# Shaping a nanobody to acetone carboxylase

How does a binder cover a greasy patch while satisfying charges of both signs around it? That is the problem posed by this site on acetone carboxylase from Agrococcus casei, and our binder is a nanobody.

Target sequence: MTMLGFGSTPTYPQCSKTACREEAKWVVNWRNPKIHDADRIKQWAACDDHRDELYDFVAARDFPVSITPFGIEVSEI

Starting nanobody: QVQLQESGGGLVQAGGSLRLSCAASRSILNNYDMNWYRQPPGMQRELVATIEYDGTTNYADSVKGRFTISRDRARNTVYLQMNSLKPEDTGVYYCNAFRYDDYTDKVESYWGQGTQVTVSS

Predicted complex (target, then binder):
């Protein structure tokens, strides 16, 4: 995901699924408690089409996970 | 780049059994988690069962004790044994291969075309 400067045509954040170019509307916030401390939260940006499969991957492993709208800061899960 | 093909769906009476198969186009079972999803009529697709590349399995509560996911690495094939089927198990069943690469922070996900399972009362 690339930080973009100011311009006349805004770009949007893209979904984290490989090759997906849809706008991310959600964030899947997660961590692997065996290797990540509570303050190391990984974030996947997700479009409507891919939000649930990204969530399912981490939820099936019983990892801490939450879904938030894109743009919301998360400090714990 | 990974093609998945499901087979084994069909019409079955409540209480019956079916075995679904998912054949992968190349050897991926050492590196990808394999999943079965289902989409009931008019509803969202939902995760049913997972077998992780290390062999760990997980199941949705609605199918625990009735469904078993397994794999045959030599045939690049994943199976879903469905016993004690209920009408609410009706839907299109999809195979999915999923991999997260922590180094590149990329998610790979591939879907089959689905196989219909219909359970009549």
């Amino acid at each position: 995901m690339t930080m973009l400067g100011f311009g006349s045509t805004p770009t949007y954040p893209q979904c984290s699924k490989t090759a997906c170019r849809e706008e991310a509307k959600w964030v899947v916030n997660w961590r692997n408690p065996k290797i990540h401390d509570a303050d190391r939260i990984k974030q996947w940006a997700a479009c409507d089409d891919h939000r649930d499969e990204l969530y399912d991957f981490v939820a099936a492993r019983d990892f801490p996970v939450s879904i938030t709208p894109f743009g919301i800061e998360v400090s714990e899960i | 780049q990974v093609q998945l093909q499901e087979s084994g769906g069909g019409l079955v009476q409540a209480g019956g059994s079916l075995r679904l198969s998912c054949a992968a186009s190349r050897s991926i079972l050492n590196n990808y988690d394999m999943n079965w999803y289902r989409q009931p009529p008019g509803m969202q697709r939902e995760l049913v069962a997972t077998i992780e590349y290390d062999g760990t399995t997980n199941y949705a509560d609605s199918v625990k004790g009735r469904f078993t996911i397994s794999r045959d690495r030599a045939r690049n094939t994943v199976y879903l044994q469905m016993n004690s089927l209920k009408p609410e198990d009706t839907g299109v069943y999809y195979c999915n291969a999923f991999r997260y690469d922590d180094y590149t922070d990329k998610v790979e996900s591939y879907w089959g075309q689905g196989t219909q399972v219909t359970v009549s009362s």

Numbering is sequential along each chain, with no antibody scheme. Structures and binding changes alike are computed predictions, not measurements.

At the start, binder Phe98, Tyr100 and Val107, all in the CDR3 loop, share the target's hydrophobic Trp30, Trp44, Leu54 and Phe57. Binder Asp102 and Asp105 form salt bridges with target Lys42, as binder Asp33 and Glu52 do with target Arg61. Each step alters the template, our best design so far, and is judged against it. Substitutions always refer to the binder.

## The polar rim and aromatic patch

Step 1. Are N58K and S109G predicted to be deleterious to binding?

Result: No, they are neutral, and the template stays. In CDR2, Lys58 only grazes target Ala60, Arg61 and Asp62. In CDR3, Gly109 gives up serine's hydrogen bond to target Glu53 but makes a backbone one to target Lys17, perhaps an even trade.

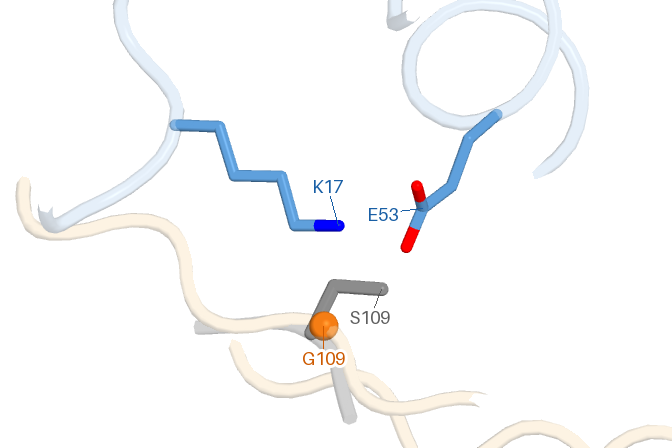
S109G beside target Lys17 and Glu53, with the old side chain gray, the new orange and target residues blue. The close-ups each come from a single predicted structure, whose polar contacts are dashed; the text goes by what most predictions agree on, which may be fewer bonds.

Step 2. N58S with Y100K would impair predicted recognition of the target. True?

Result: True. The variant has no reliable pose. Asn58 hardly reached the target, whereas Tyr100 lay against target Trp30, Trp44 and Phe57 and hydrogen-bonded to Lys42. Replacing that ring with a slender, charged chain is the likelier cause.

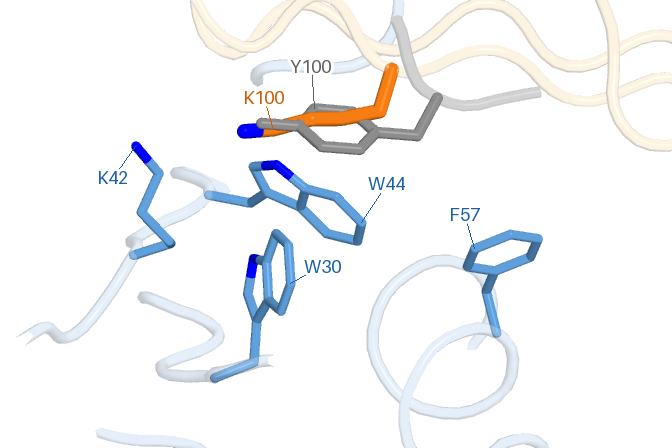
Y100K with target Trp30, Lys42, Trp44 and Phe57.

Step 3. How would D33E, F98Y and E108Y change the modelled interaction?

Result: They likely wouldn't change its strength, so we keep the template. Glu33, in CDR1, preserves the bridge to target Arg61. Tyr98 keeps target Phe57 and exchanges Leu54 for Trp44, while Tyr108 rests against target Thr18. The pose shifts, and new contacts seem to offset those that binder Tyr37 and Leu47 lose with target Asp56.

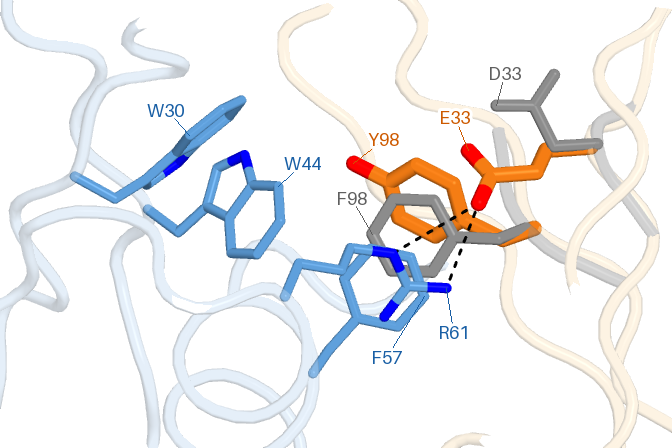
F98Y and D33E near target Trp44, Phe57 and Arg61, with the old binder laid onto the new pose.

## CDR3 and the target's Thr18 loop

Step 4. Should the Y100D, D102N, D105I, V107T variant be expected to bind worse than the template?

Result: Yes, worse, and its placement is uncertain. It removes both acids that paired with target Lys42, puts a charge where tyrosine met aromatic rings, and makes valine's position beside target Trp44 and Leu54 more polar. Any of these could contribute.

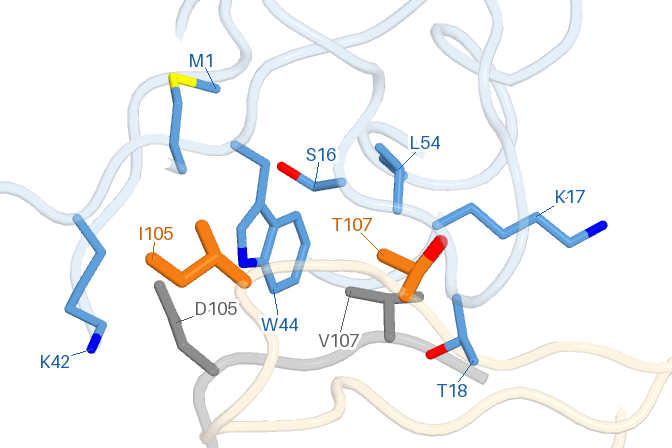
V107T and D105I laid onto the earlier pose, near target Thr18, Lys42, Trp44 and Leu54.

Step 5. Are E52R, R99D and V107P deleterious to predicted binding?

Result: Yes, deleterious. No dependable pose emerges. Glu52 had paired with target Arg61, Val107 had made backbone hydrogen bonds with target Thr18, and Arg99 had no lasting contact. This step alone cannot assign the blame.

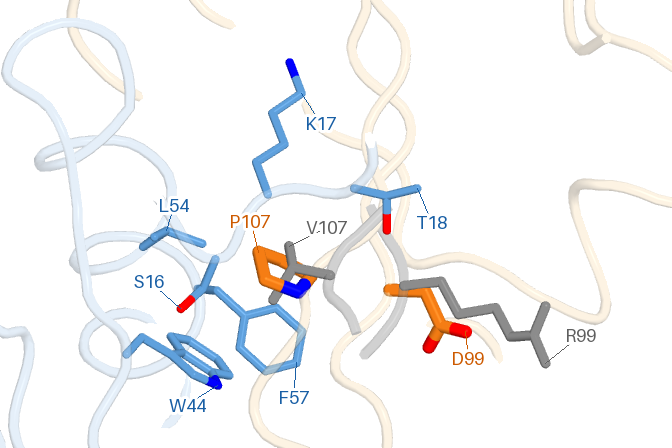
V107P and R99D laid onto the earlier pose, near target Thr18, Trp44, Leu54 and Phe57.

Step 6. E52R and V107P on their own would impair predicted recognition. True?

Result: Not true; it improves, and this becomes the template. Pro107 retains the bonds to target Thr18 and the contacts with Trp44 and Leu54, adds Ser16, and may stiffen the loop. Arg52 trades a salt bridge for a hydrogen bond to target Ala60's backbone, despite Arg61's like charge nearby. The comparison isolates R99D as the liability in step 5, though contacts don't explain why.

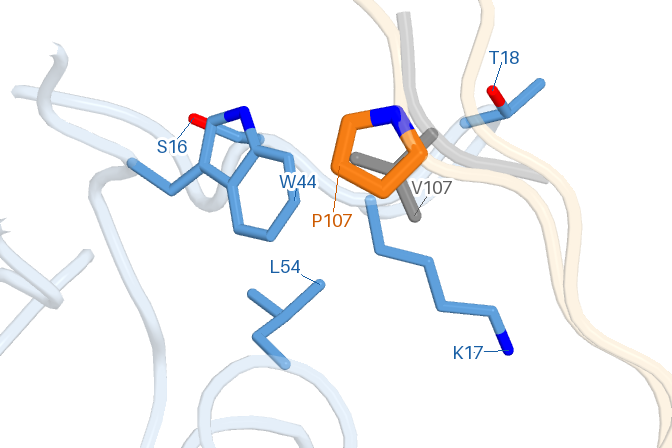
V107P among target Ser16, Thr18, Trp44 and Leu54.

Step 7. How would N58H, P107W and E108L change the modelled interaction?

Result: They would weaken it. Trp107 keeps the Thr18 bonds and reaches target Lys17, His50 and Glu53, but leaves Trp44. Leu108 leans on target Thr18, and His58 touches target Ala60 without the hydrogen bond that Asn58 makes in the template. Touching more residues need not mean fitting better.

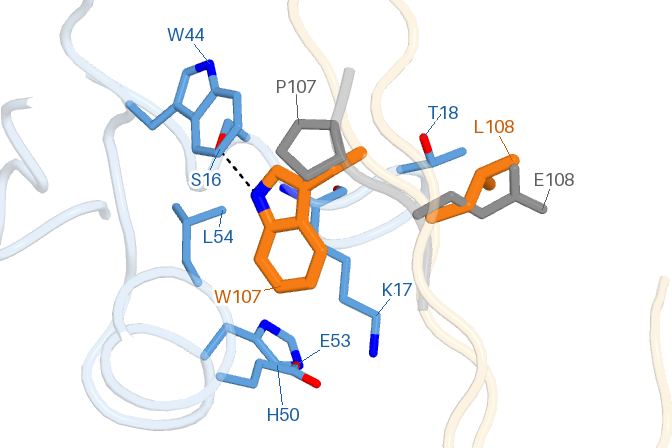
P107W and E108L near target Thr18, Trp44, His50 and Leu54.

## Around target Lys42 and Phe57

Step 8. Should we expect the Y100F, D105S variant to bind worse than the template?

Result: Yes, far worse, with no trustworthy pose. Phenylalanine keeps the ring but lacks the hydroxyl that bonded to target Lys42, and serine cannot replace aspartate's salt bridge. Depriving that lysine of both partners together may be the cost.

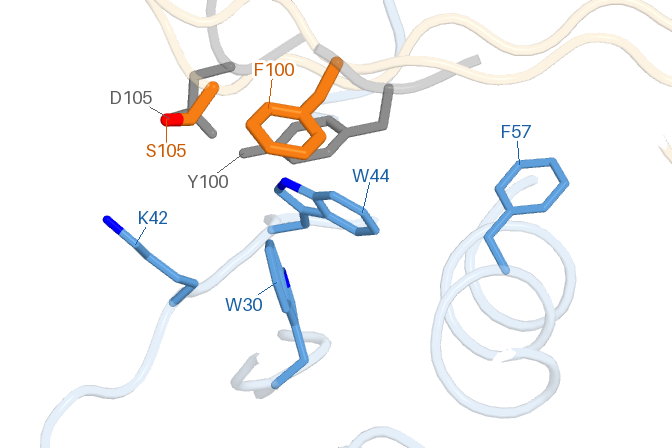
Y100F and D105S with target Trp30, Lys42, Trp44 and Phe57.

Step 9. Are F98L and Y100M predicted to be deleterious?

Result: Yes, and the binder cannot be placed with confidence. Both original rings met target Phe57. Their replacements are hydrophobic but not flat, which suggests that greasiness alone is insufficient here.

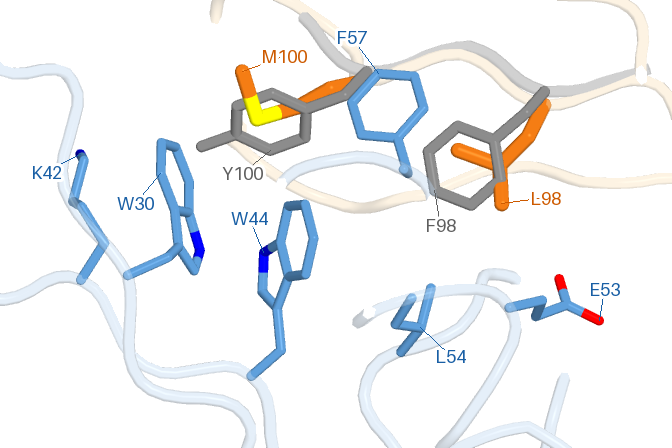
Y100M and F98L near target Trp30, Trp44, Leu54 and Phe57.

## CDR2 and the end of the target helix

Step 10. Y53S with N58K would impair predicted recognition. True?

Result: Not true; it improves, and both join the template. Position 53 has no stable contact before or after. Lys58 exchanges the hydrogen bond to target Ala60 for side-chain contact there and a salt bridge with Asp62. That bridge, absent in step 1, plausibly helps.

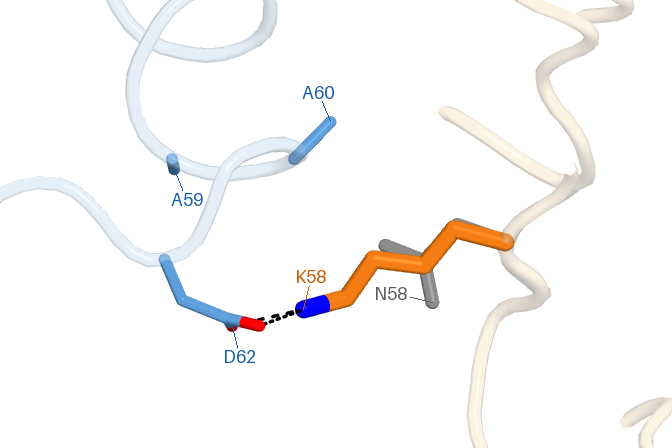
N58K beside target Ala60 and Asp62.

Step 11. How would N30D, R52T, R99S and E108T change the modelled interaction?

Result: They would strengthen it, and all carry forward. Thr52 merely brushes target Ala60 and Arg61, losing a hydrogen bond but removing the like-charge pairing. Thr108 hydrogen-bonds to target Thr18, which glutamate scarcely reached. Positions 30 and 99 make no lasting contact, and the credit cannot be divided.

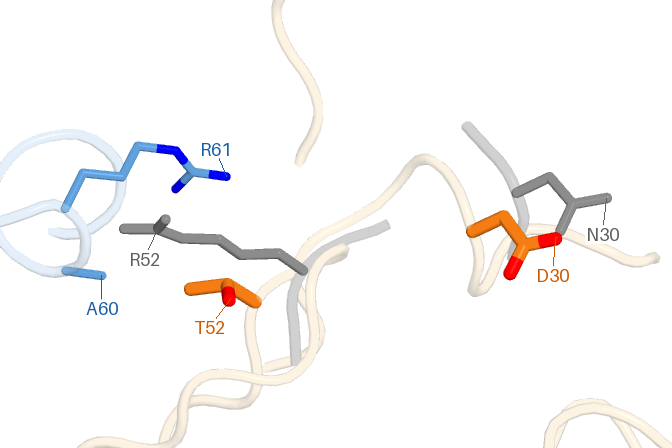
R52T and N30D with target Ala60 and Arg61.

## The hydrophobic center and its surroundings

Step 12. Should the S53K, Y100I, P107A variant be expected to bind worse than the template?

Result: Yes, far worse. Ile100 keeps target Trp44 and Phe57 but loses Trp30 and the Lys42 bond. Ala107 holds Thr18 through its backbone yet leaves Trp44 and Leu54. Lys53 finds no partner, and binder Asp102 loses its salt bridge. Thinner cover over the hydrophobic patch is a likely contributor.

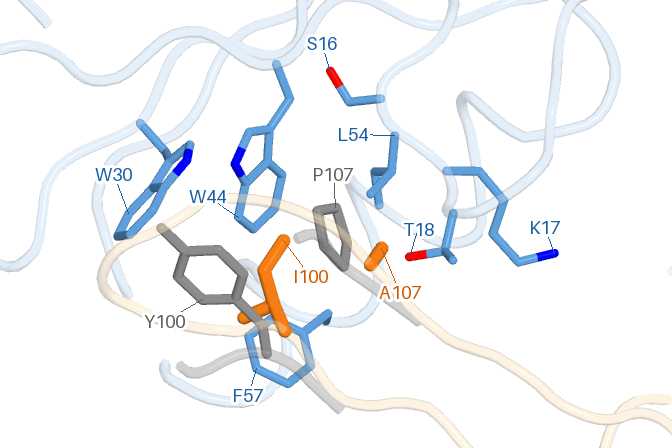
P107A and Y100I near target Thr18, Trp30, Trp44 and Phe57.

Step 13. Are T57L and Y103A deleterious to predicted binding?

Result: No, they are advantageous, and both enter the template. Neither position, in CDR2 and CDR3 respectively, holds a steady contact before or after, so contacts leave this gain unexplained.

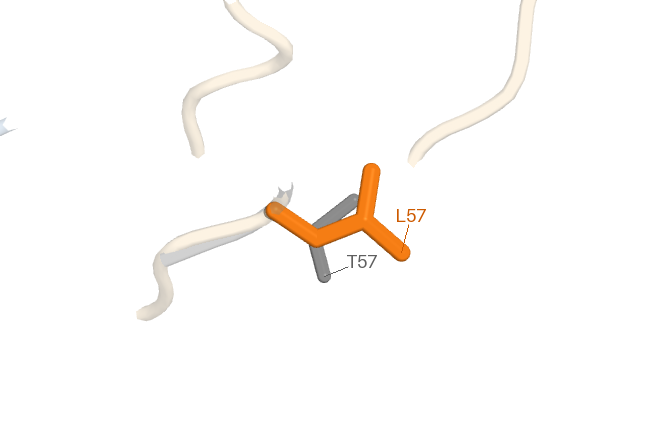
T57L, with no target residue close enough to draw.

Step 14. D33N with Y100W would impair predicted recognition. True?

Result: True, severely. Asn33 still touches target Phe57 but loses the bridge to Arg61. Trp100 covers the aromatic patch and touches target Lys42 without hydrogen-bonding to it, and binder Asp105 loses its bridge to that lysine. Extra ring surface apparently cannot repay the lost charge pairs.

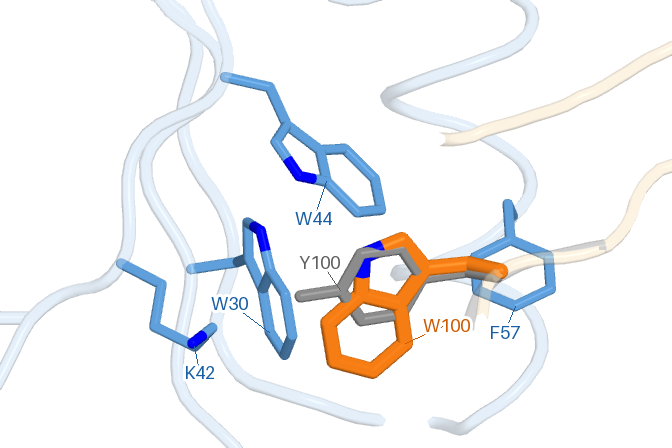
Y100W against target Trp30, Lys42, Trp44 and Phe57.

Step 15. How would Y100N and S109M change the modelled interaction?

Result: They would greatly weaken it. The short Asn100 reaches target Trp44 and Phe57 but neither Trp30 nor Lys42. Met109 lies along target Lys17, His50 and Glu53 in place of serine's hydrogen bond to Glu53. Binder Asn96 also loses its bond to that acid, probably leaving it poorly satisfied.

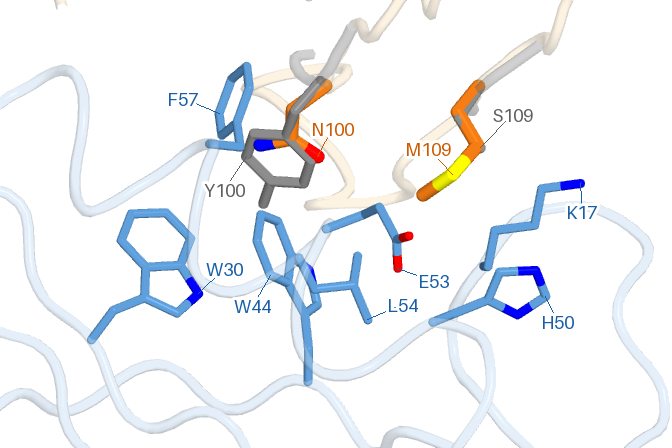
Y100N and S109M near target Trp30, Trp44, Glu53 and Phe57.

Step 16. Should we expect the S53T, N96R, F98V, Y100F variant to bind worse than the template?

Result: Yes, far worse, without a credible pose. Ser53 only skimmed target Arg61, so suspicion falls on the rest. Bulky arginine replaces Asn96, a partner of target Glu53; valine shrinks position 98 over target Leu54 and Phe57; and position 100 loses its hydroxyl.

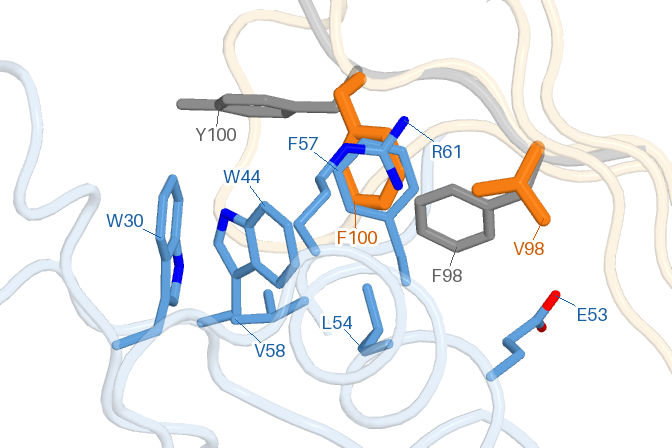
Y100F and F98V laid onto the earlier pose, near target Trp44, Leu54 and Phe57.

Step 17. Are T52I, Y100R and D102S predicted to be deleterious?

Result: No, they are advantageous and give us a new template. Ile52 settles against target Ala60 and Arg61. Arg100 covers target Trp30, Trp44 and Phe57, perhaps because its flat, charged tip, which lysine lacks, suits aromatic faces. Positions 100 and 102 both release target Lys42, but binder Asp105 retains its bridge and gains contacts with both tryptophans. No substitution earns the credit alone.

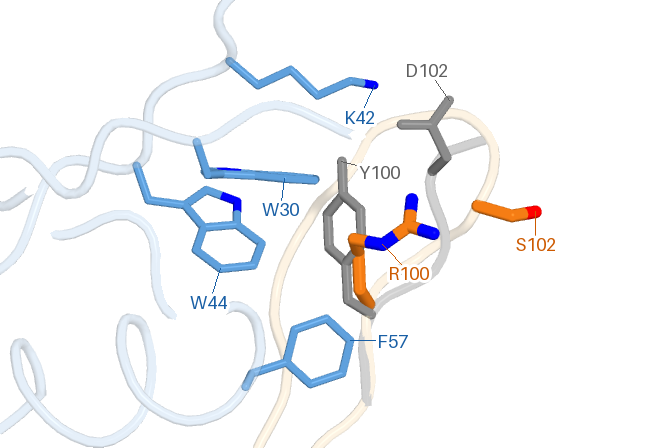
Y100R and D102S with target Trp30, Lys42, Trp44 and Phe57.

Step 18. I52W, F98L, K106Y and T108L would impair predicted recognition. True?

Result: True, severely, and no pose is convincing. Phe98 had spanned target Trp44, Glu53, Leu54 and Phe57, while Lys106 and Thr108 hydrogen-bonded to target Ser16 and Thr18 respectively. Those side chains are all gone, and tryptophan may crowd the space that Ile52 filled.

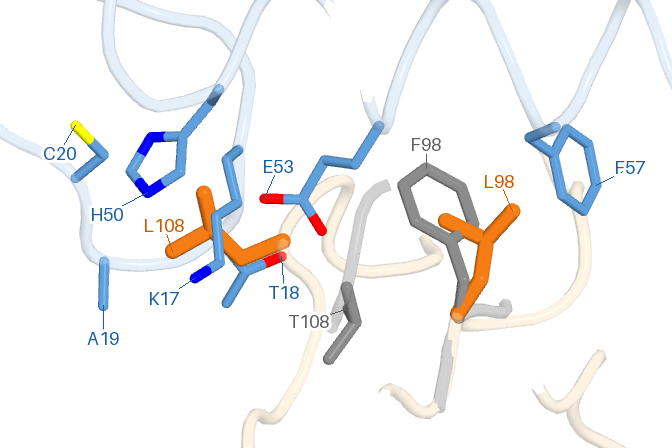
F98L and T108L laid onto the earlier pose, near target Thr18, Glu53 and Phe57.

Step 19. How would D33F and F98G change the modelled interaction?

Result: They would greatly weaken it, leaving the pose unresolved. Phenylalanine cannot supply Asp33's charge to target Arg61, and glycine removes the ring beside target Leu54 and Phe57. Either loss could matter.

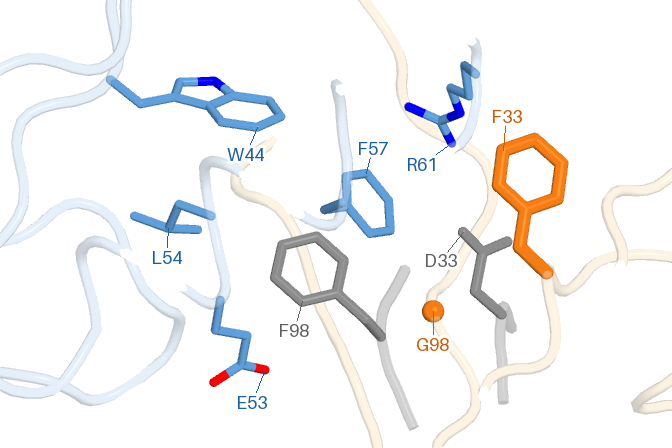
F98G and D33F near target Trp44, Leu54, Phe57 and Arg61.

## What this target wants

The best design comes from step 17. It is predicted to bind far better than the starting nanobody, with a confidently modelled interface.

Its sequence: QVQLQESGGGLVQAGGSLRLSCAASRSILDNYDMNWYRQPPGMQRELVATIISDGTLKYADSVKGRFTISRDRARNTVYLQMNSLKPEDTGVYYCNAFSRDSATDKPTSYWGQGTQVTVSS

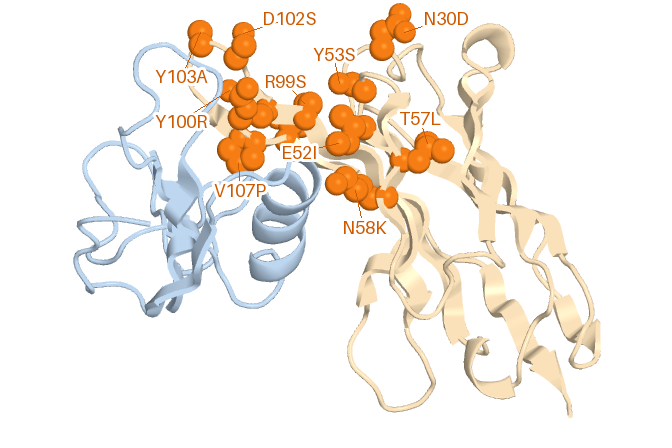
The final complex, with the target pale blue, the binder pale orange and side chains differing from the start as orange spheres.

Since substitutions came in groups, the lessons for individual positions are inferences. Over the target's hydrophobic patch, the predictions favor an aromatic ring at binder position 98, tyrosine or arginine at 100, and a compact hydrophobic residue at 107, notably proline, whose backbone holds target Thr18.

Around that center, they favor matched charges: an acid at binder 33 for target Arg61, Asp105 for target Lys42, and Lys58 for target Asp62. Binder Ile52 supplies nonpolar contact with target Ala60 and Arg61. Binder Asn96, Ser109 and Trp111 hydrogen-bond to target Glu53, while binder Lys106 and Thr108 hold the target's Thr18 loop. The framework's Tyr37 and Leu47, never varied, meet target Asp56.

The predictions argue against shrinking position 98, removing the acid at 33 or 105, placing aspartate at 99, or putting tryptophan or alanine at 107. At position 100, they discourage simply adding grease or bulk: the favored side chains combine a flat surface with a polar tip.